Engineer: What is the target, and where does the binder sit?

Analyst: It is a bacterial protein of the nuclear transport factor 2 family. The site spans a helix, several strands and nearby loops. All structures and binding effects here are computed, not measured.

Engineer: The target sequence is: MRAIRILAAALCVWAVAAPTTAQNQSAEAQAVLAVEDAYVAAELSRDELALRRIVDDQFALNRNDGTTVGKEAFVASILRLNMVGQTISERTVLVQGDVAVVFATTELRFASDTAEPTVSRLRYTATYRNRGGAWRMLALHMSARS

The starting binder, a 73-residue minibinder, is: MSDENEVIVYKAEKGKNRYVVRARQDDDDTVVFRLDIDKDGKKSTEEYKFEASNLAEAVFDFMPVYDDIVDND

A model of the two together, with the target as the first chain:
């Protein structure tokens, strides 16, 4: 009933130019989102090696005070952030060549000494760049979501 | 007196020094950060007020202050 259709459908999509073009966009979008999922996991586990692999060497983040943070300062800050949970929703991705932009909502959870974790919600825009077949996070911007 | 609505947003260690930042939303537009420093058993506390309506946004905007304190100790 199903065995060959899964494999054949994947291979057939490869062979057909129009579905292959659409599959390539979907595959690139899936690759970007997989890298972001890996970033979120590394952020929560404070995995410095993974963070440094995912964050682009030219990464930049602008703060509300008008200063710019680069990769090394950003990774150091993330390793010190005491987040105990993160849930991503309303996530979309736009892919154009070797650049991708993700828009999403994130719920950040911080532990209390005496109470339930507090939830705080942000919208973010994350820009990824593909170099040598690898997507890395090039920029990040966050704003409040009341 | 205990602040039941505080959350721990930042932790760092450098040598024998420990740094913990707690945050609370004091009102609709004010987040208060409390930095507790333990320098090899010698304890101190500092507070910072930040104009913000969203705690997580304030945390990310104020991280450079905490990083500078930790990095320059």
């Amino acid at each position: 009933m199903r065995a060959i259709r899964i494999l054949a459908a994947a291979l057939c999509v490869w062979a057909v130019a129009a579905p292959t073009t659409a599959q390539n966009q979907s595959a690139e979008a899936q690759a970007v989102l997989a890298v972001e999922d890996a970033y979120v996991a590394a952020e929560l586990s404070r995995d410095e090696l993974a963070l440094r692999r995912i964050v682009d060497d030219q990464f930049a983040l602008n703060r509300n005070d008008g200063t710019t943070v680069g990769k090394e300062a950003f990774v150091a800050s993330i390793l010190r952030l005491n987040m105990v949970g993160q849930t991503i929703s309303e996530r979309t991705v736009l892919v154009q060549g070797d650049v991708a932009v993700v828009f999403a909502t994130t719920e950040l959870r911080f532990a209390s000494d005496t109470a339930e974790p507090t939830v705080s919600r942000l919208r973010y825009t994350a820009t990824y760049r593909n170099r040598g077949g690898a997507w890395r996070m090039l920029a990040l911007h966050m704003s409040a979501r009341s | 007196m205990s602040d039941e609505n505080e959350v721990i947003v930042y932790k760092a260690e450098k040598g024998k020094n420990r740094y913990v930042v707690r945050a609370r939303q004091d009102d609709d537009d004010t987040v208060v950060f409390r930095l507790d420093i333990d320098k090899d058993g010698k304890k101190s506390t500092e507070e910072y007020k930040f104009e913000a309506s969203n705690l997580a946004e304030a945390v990310f905007d104020f991280m450079p202050v905490y990083d500078d304190i930790v990095d320059n100790d």

That is our first reference, the design each variant must beat. Round 1 makes V7H, P64W and D71Y. Binder V7 touches target F110, A111, S112 and T118, P64 meets target R63, and D71 forms a salt bridge with target R80. Which is predicted to bind more tightly, variant or reference?

Analyst: The reference, by far. The variant has no reliable placement. Losing a nonpolar contact or the salt bridge could matter, but the changes can't be separated.

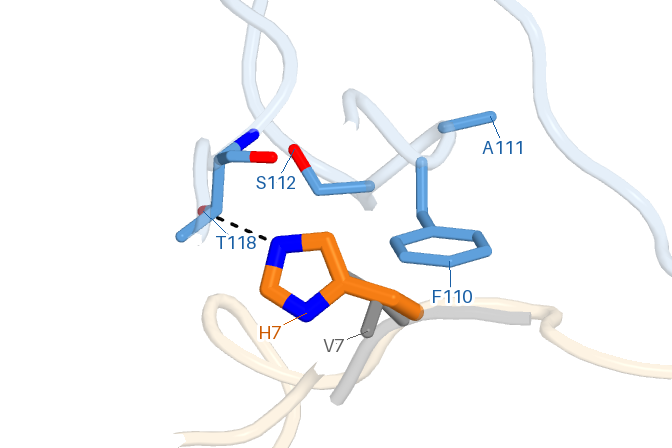
V7H by target F110, A111, S112 and T118, with the old side chain gray, the new one orange and target residues blue. In every panel, a dashed line is a polar contact in that particular model; the discussion ignores those that don't recur across predictions.

Engineer: Round 2 is E57R, at a helix residue resting against target A144. Gain, loss or wash?

Analyst: A large predicted loss, again with no dependable binding arrangement. Arginine's length or positive charge may be unwelcome here.

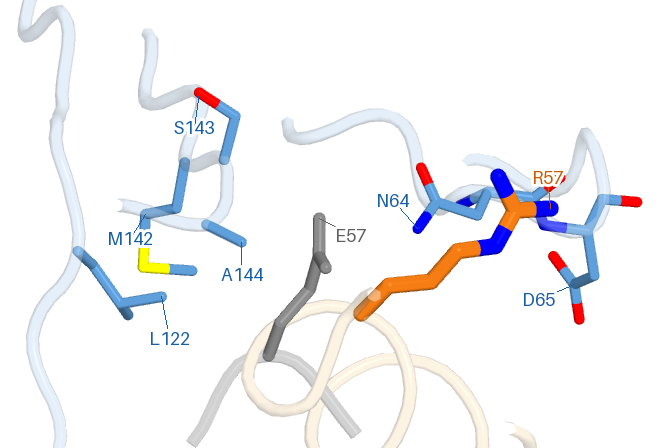
E57R laid onto the earlier pose, near target N64, L122, M142, S143 and A144.

Engineer: Round 3 is M63E, where the methionine touches target S77. Is that bad news for binding?

Analyst: Neither good nor bad, as modelled, so the reference stays. Glutamate forms salt bridges with target R63 and R80, but binder K11 loses its backbone hydrogen bond to R80 and neighboring contacts fade. These effects may cancel.

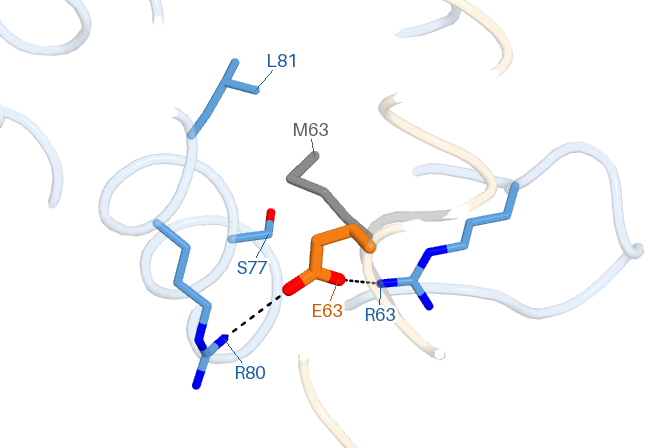
M63E with target R63, S77, R80 and L81.

Engineer: Round 4 is P64F. This helix proline touches only target R63. Would the variant be preferred?

Analyst: Yes, it is predicted to bind better and becomes the reference. The ring lies against target L61, R63, V69, A73 and S77. It probably helps by covering that partly nonpolar patch, and removing proline may steady the helix.

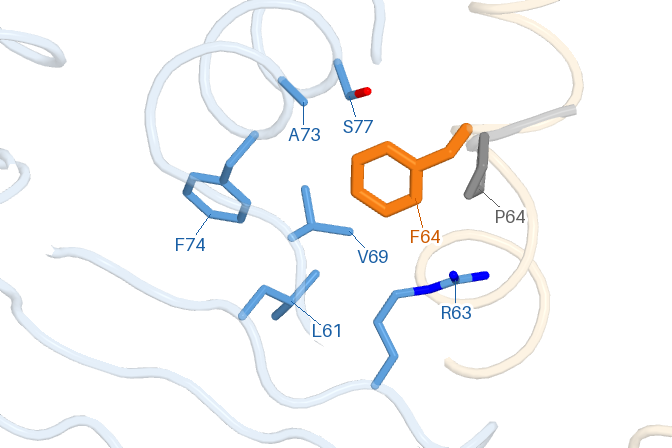
P64F among target L61, R63, V69, A73 and S77.

Engineer: Round 5 combines E4N, R22N and L55N. Binder E4 has no lasting contact, R22 pairs with target D113, and L55 leans on target F110. Which binds more tightly?

Analyst: The reference, by a wide predicted margin. N4 only grazes the target, N22 makes no salt bridge, and N55 leaves F110 to brush target S120. Either lost interaction could be responsible.

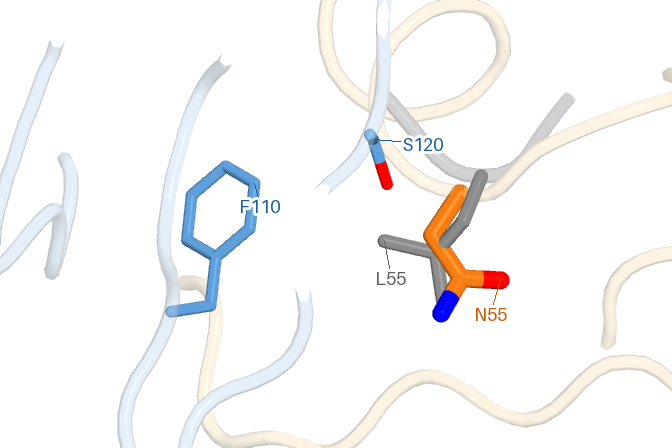
L55N near target F110 and S120.

Engineer: Round 6 brings E4D, R22E and E57K. Binder E4 is free, R22 pairs with target D113, and E57 now hydrogen-bonds to target N64 and the A144 backbone. Gain, loss or wash?

Analyst: A large computed loss. D4 hardly reaches the target, E22 loses the salt bridge, and K57 keeps N64 but loses A144. A positive charge at 57 is suspect again, though the reversal at 22 could matter as much.

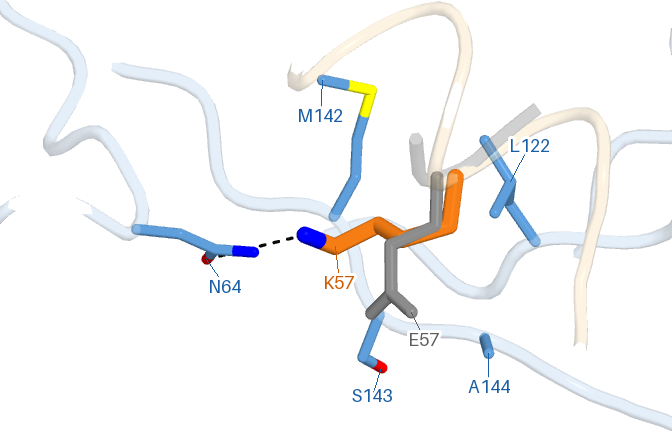
E57K near target N64, L122, M142, S143 and A144.

Engineer: Round 7 pairs R22G with D61I. Binder R22 has its bridge to target D113, and D61's backbone hydrogen-bonds to target R63. Does binding suffer?

Analyst: Yes, badly in the prediction, which finds no trustworthy placement. Glycine removes the bridge and may loosen its strand, while isoleucine puts a greasy group near polar target residues. Neither is tested alone.

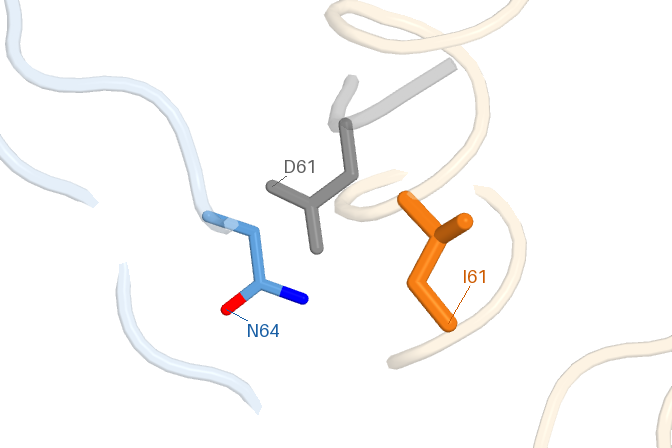
D61I near target N64.

Engineer: Round 8 makes A12Y, A56M and F64E. Binder A12 touches target R80, A56 sits against target L122 with a backbone bond to S120, and F64 covers the patch around target V69. Is this variant preferable?

Analyst: No, the reference is expected to bind far better. M56 reaches target L81, L108, L122 and M142, but the binder shifts, and Y12 and E64 hold no stable contacts. Extra bulk at 56 may displace the helix, though the lost ring could also explain it.

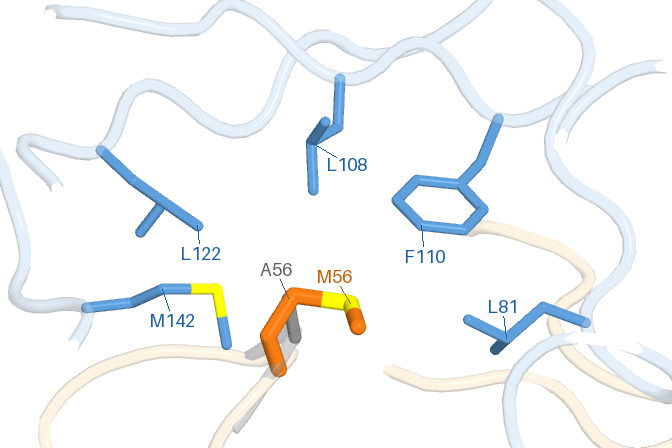
A56M, with the old binder laid onto the new pose, near target L81, L108, F110, L122 and M142.

Engineer: Round 9 is F64K with Y66F. Binder F64 covers that same patch, and Y66 has no lasting contact. Which design binds more tightly?

Analyst: The variant, by prediction, so both changes enter the reference. K64 touches only target R63, while F66 meets target R80 and binder V59 reaches target F110. The contacts don't clearly explain the gain, but a ring at 64 is evidently optional.

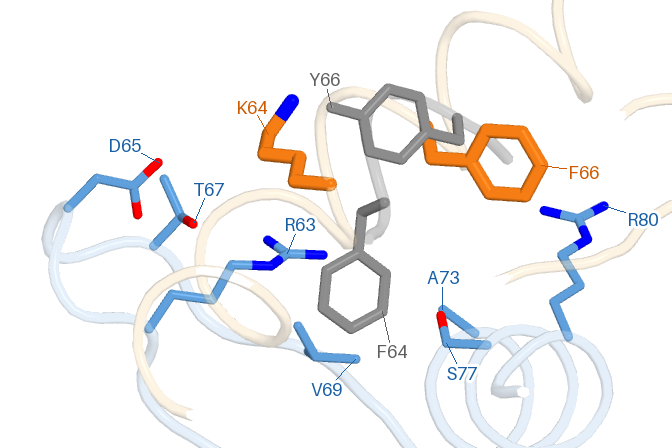
F64K and Y66F near target R63, V69, S77 and R80.

Engineer: Round 10 is E51K, at a strand residue with no regular target contact. Gain, loss or wash?

Analyst: A predicted wash, and it isn't kept. Lysine also stays clear of the target, which probably explains why reversing the charge matters little.

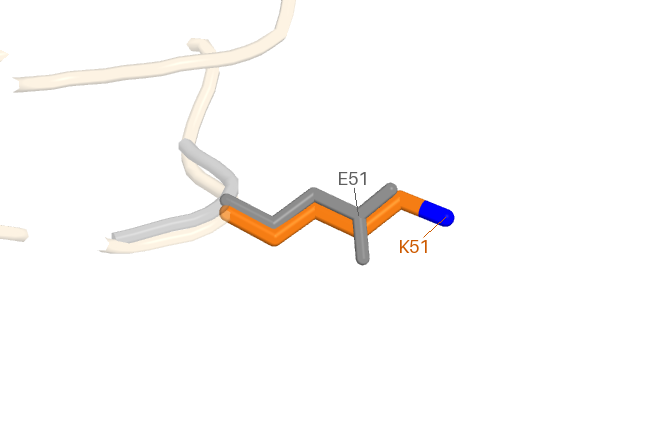
E51K, with no target residue close enough to draw.

Engineer: Round 11 is N54D. This loop asparagine hydrogen-bonds to the backbone of target R121 and touches A144. Is that bad news?

Analyst: Yes, very bad for predicted binding. Aspartate bonds to target S120 instead, the binder shifts, and its F60 loses target L81. Asparagine's amide can donate a hydrogen bond and aspartate's carboxylate cannot, which may be the crucial difference.

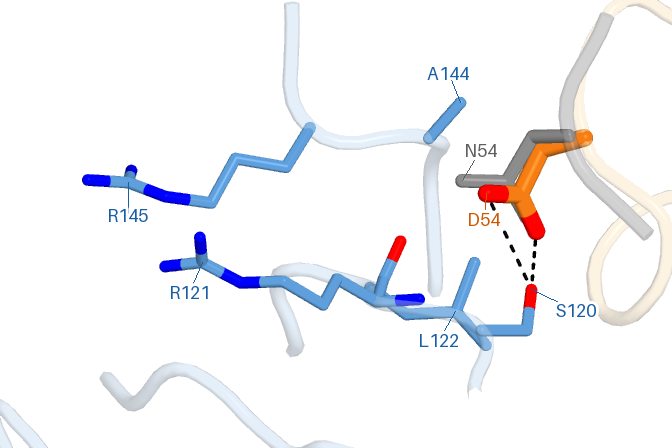
N54D near target S120, R121, L122, A144 and R145.

Engineer: Round 12 combines A12P, E57T and D61S. Binder A12 touches target R80, E57 bonds to the target A144 backbone, and D61 bonds to target N64. Would you prefer the variant?

Analyst: No, it is modelled as far weaker, with no credible placement. Proline may distort the binder's first strand, and the shorter side chains may miss their partners. The blame can't be assigned.

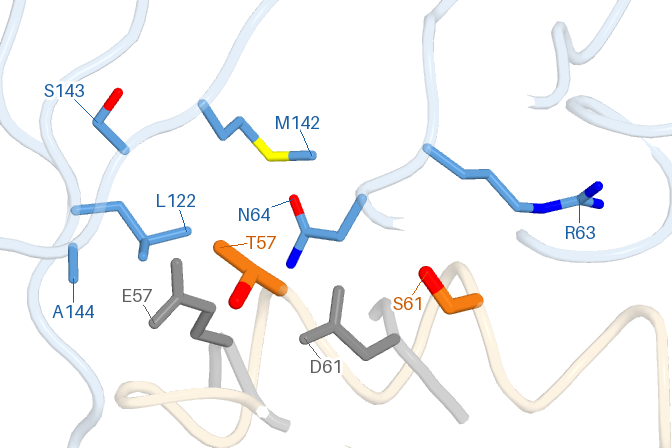
E57T and D61S near target R63, N64, S143 and A144.

Engineer: Round 13 makes L55M, M63P and K64Y. These residues currently touch target T118, S77 and R63, respectively. Which binds more tightly?

Analyst: The reference is predicted to be far ahead. M55 just skims target S120 and P63 retains S77, while Y64 covers the old phenylalanine patch. A proline within the helix could outweigh that coverage, though it isn't isolated.

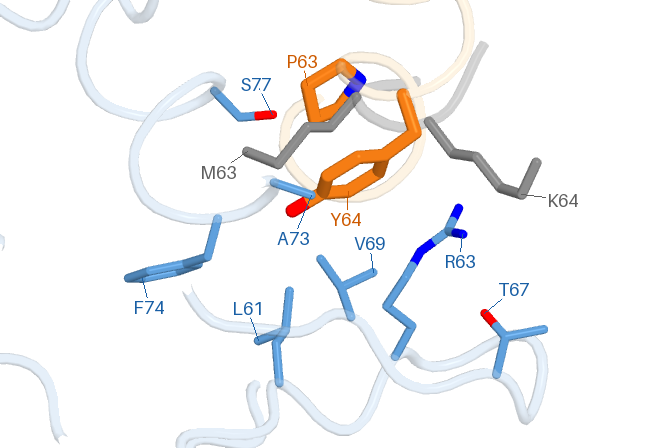
K64Y and M63P near target L61, R63, V69, A73 and S77.

Engineer: Round 14 is K11D. The lysine touches target N82 and shares a backbone hydrogen bond with target R80. Gain, loss or wash?

Analyst: A predicted loss. The backbone bond survives, but the N82 contact goes. Aspartate is probably too short, and it generally suits strands poorly.

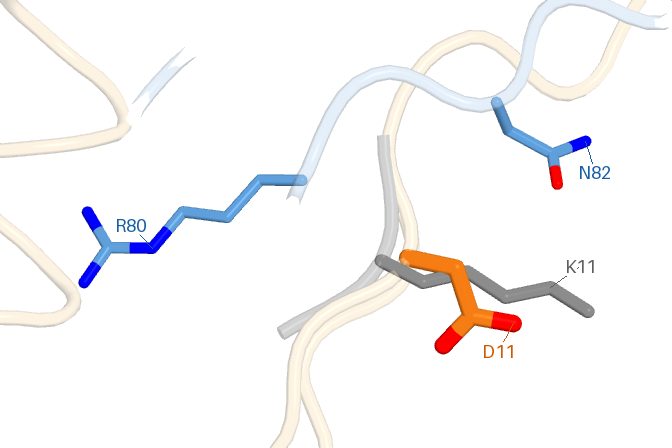
K11D beside target R80 and N82.

Engineer: Round 15 pairs V7M with E57T. Binder V7 touches target F110, A111, S112 and T118, and E57 bonds to the target A144 backbone. Does this hurt?

Analyst: It neither hurts nor helps in the model, so the reference stands. M7 retains F110 and T118, and T57 rests against target L122 and A144. The hydrogen bond seems dispensable, which points toward A12P or D61S in round 12.

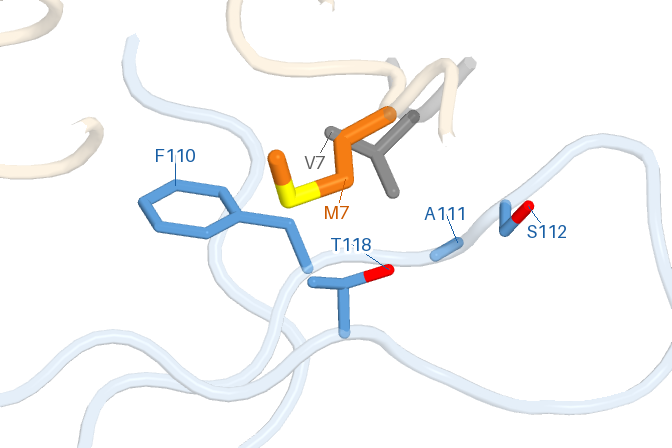
V7M near target F110, A111, S112 and T118.

Engineer: Round 16 is K42D, at a strand position with no lasting target contact. Is the variant preferred?

Analyst: No, neither is predicted to bind better, and the reference stays. Aspartate makes no contact either, so this charge is probably too remote to matter.

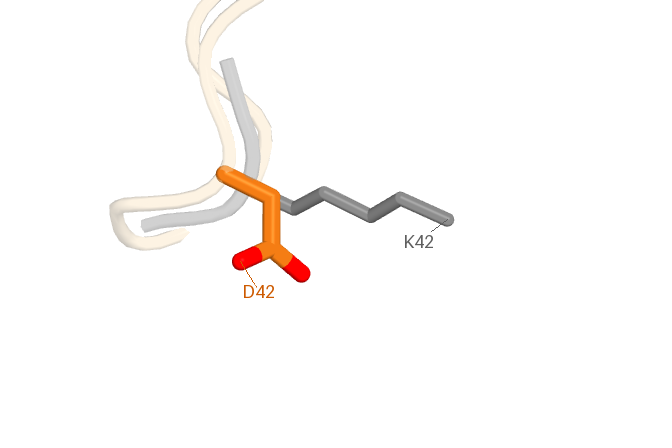
K42D, with no target residue near enough to show.

Engineer: Round 17 makes F62M, K64F and V65E. Of these, only K64 regularly touches the target, at R63. Which binds more tightly?

Analyst: The variant, as computed, and it becomes the reference. F64 covers target L61, R63, V69 and S77, and binder L55 regains target F110, though F66 leaves target R80. The restored ring plausibly contributes, but M62 and E65, which make no stable contact, could act through the binder's own structure.

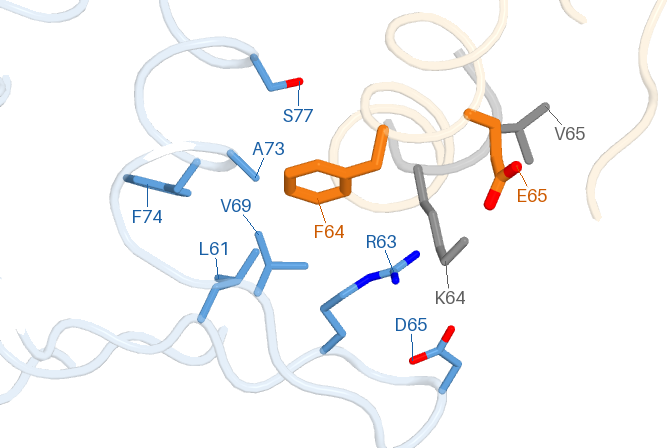
K64F and V65E near target L61, R63, V69 and S77.

Engineer: Round 18 is I8Y with V70L. Binder I8 touches target N82 and makes backbone bonds to N82 and A111, while V70 rests on target R80. Gain, loss or wash?

Analyst: A loss, by prediction. Y8 keeps the backbone bonds and adds a hydrogen bond to target D113, but its snug contact with N82 goes. L70 only grazes R80, and binder Y10 loses its bond there. The new bond apparently doesn't compensate.

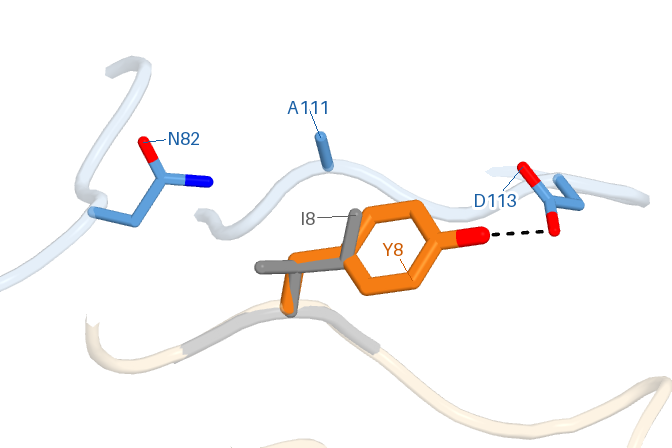
I8Y near target N82, A111 and D113.

Engineer: Round 19 is M63W. The methionine now touches target S77 and L81. Is that bad news?

Analyst: Yes, predicted binding is far worse. Tryptophan adds target F74 and I78 and a hydrogen bond to the S77 backbone, so the contacts don't explain the drop. Its rigid bulk may strain the fit.

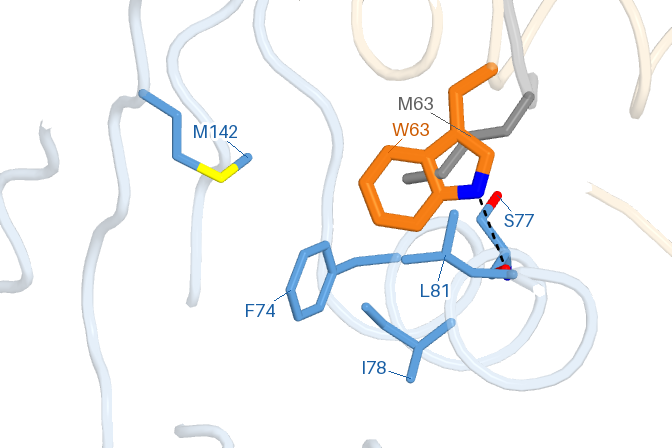
M63W among target F74, S77, I78, L81 and M142.

Engineer: Which design is best overall?

Analyst: The round 17 design, carrying F62M, P64F, V65E and Y66F relative to the start. It is predicted to bind far better than the starting binder, with a confidently modelled interface.

Its sequence is: MSDENEVIVYKAEKGKNRYVVRARQDDDDTVVFRLDIDKDGKKSTEEYKFEASNLAEAVFDMMFEFDDIVDND

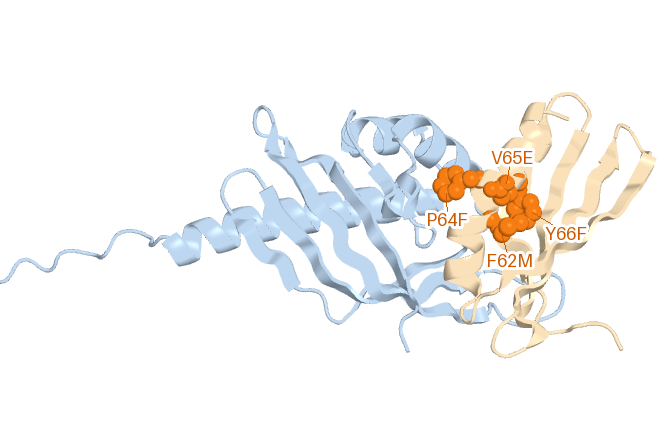
The final complex, with the target pale blue, the binder pale orange and side chains that differ from the start as orange spheres.

Engineer: So what does this target want from a binder?

Analyst: The predictions favor a strand and a helix working together. Binder I8, V9 and K11 make backbone bonds to target A111, N82 and R80, with nonpolar side chains at 7 and 9 against target F110. On the helix, L55 also meets F110, a small A56 sits by target L122, and F60 covers target L81, L108, L122 and M142, though F60 is never varied. Phenylalanine at 64 is the one interface change with an isolated gain, although lysine does well there alongside F66.

Among polar residues, they favor asparagine at 54 and lysine over aspartate at 11. The best design also keeps binder R22 paired with target D113, and binder D67 and D71 with target R80, though none is tested alone.

They disfavor arginine at 57, aspartate at 54 and tryptophan at 63. Removing R22 or adding proline to the strand or helix also looks risky, on evidence from combined changes. Charge reversals at 42 and 51 make little predicted difference, and extra contacts alone don't ensure a better design.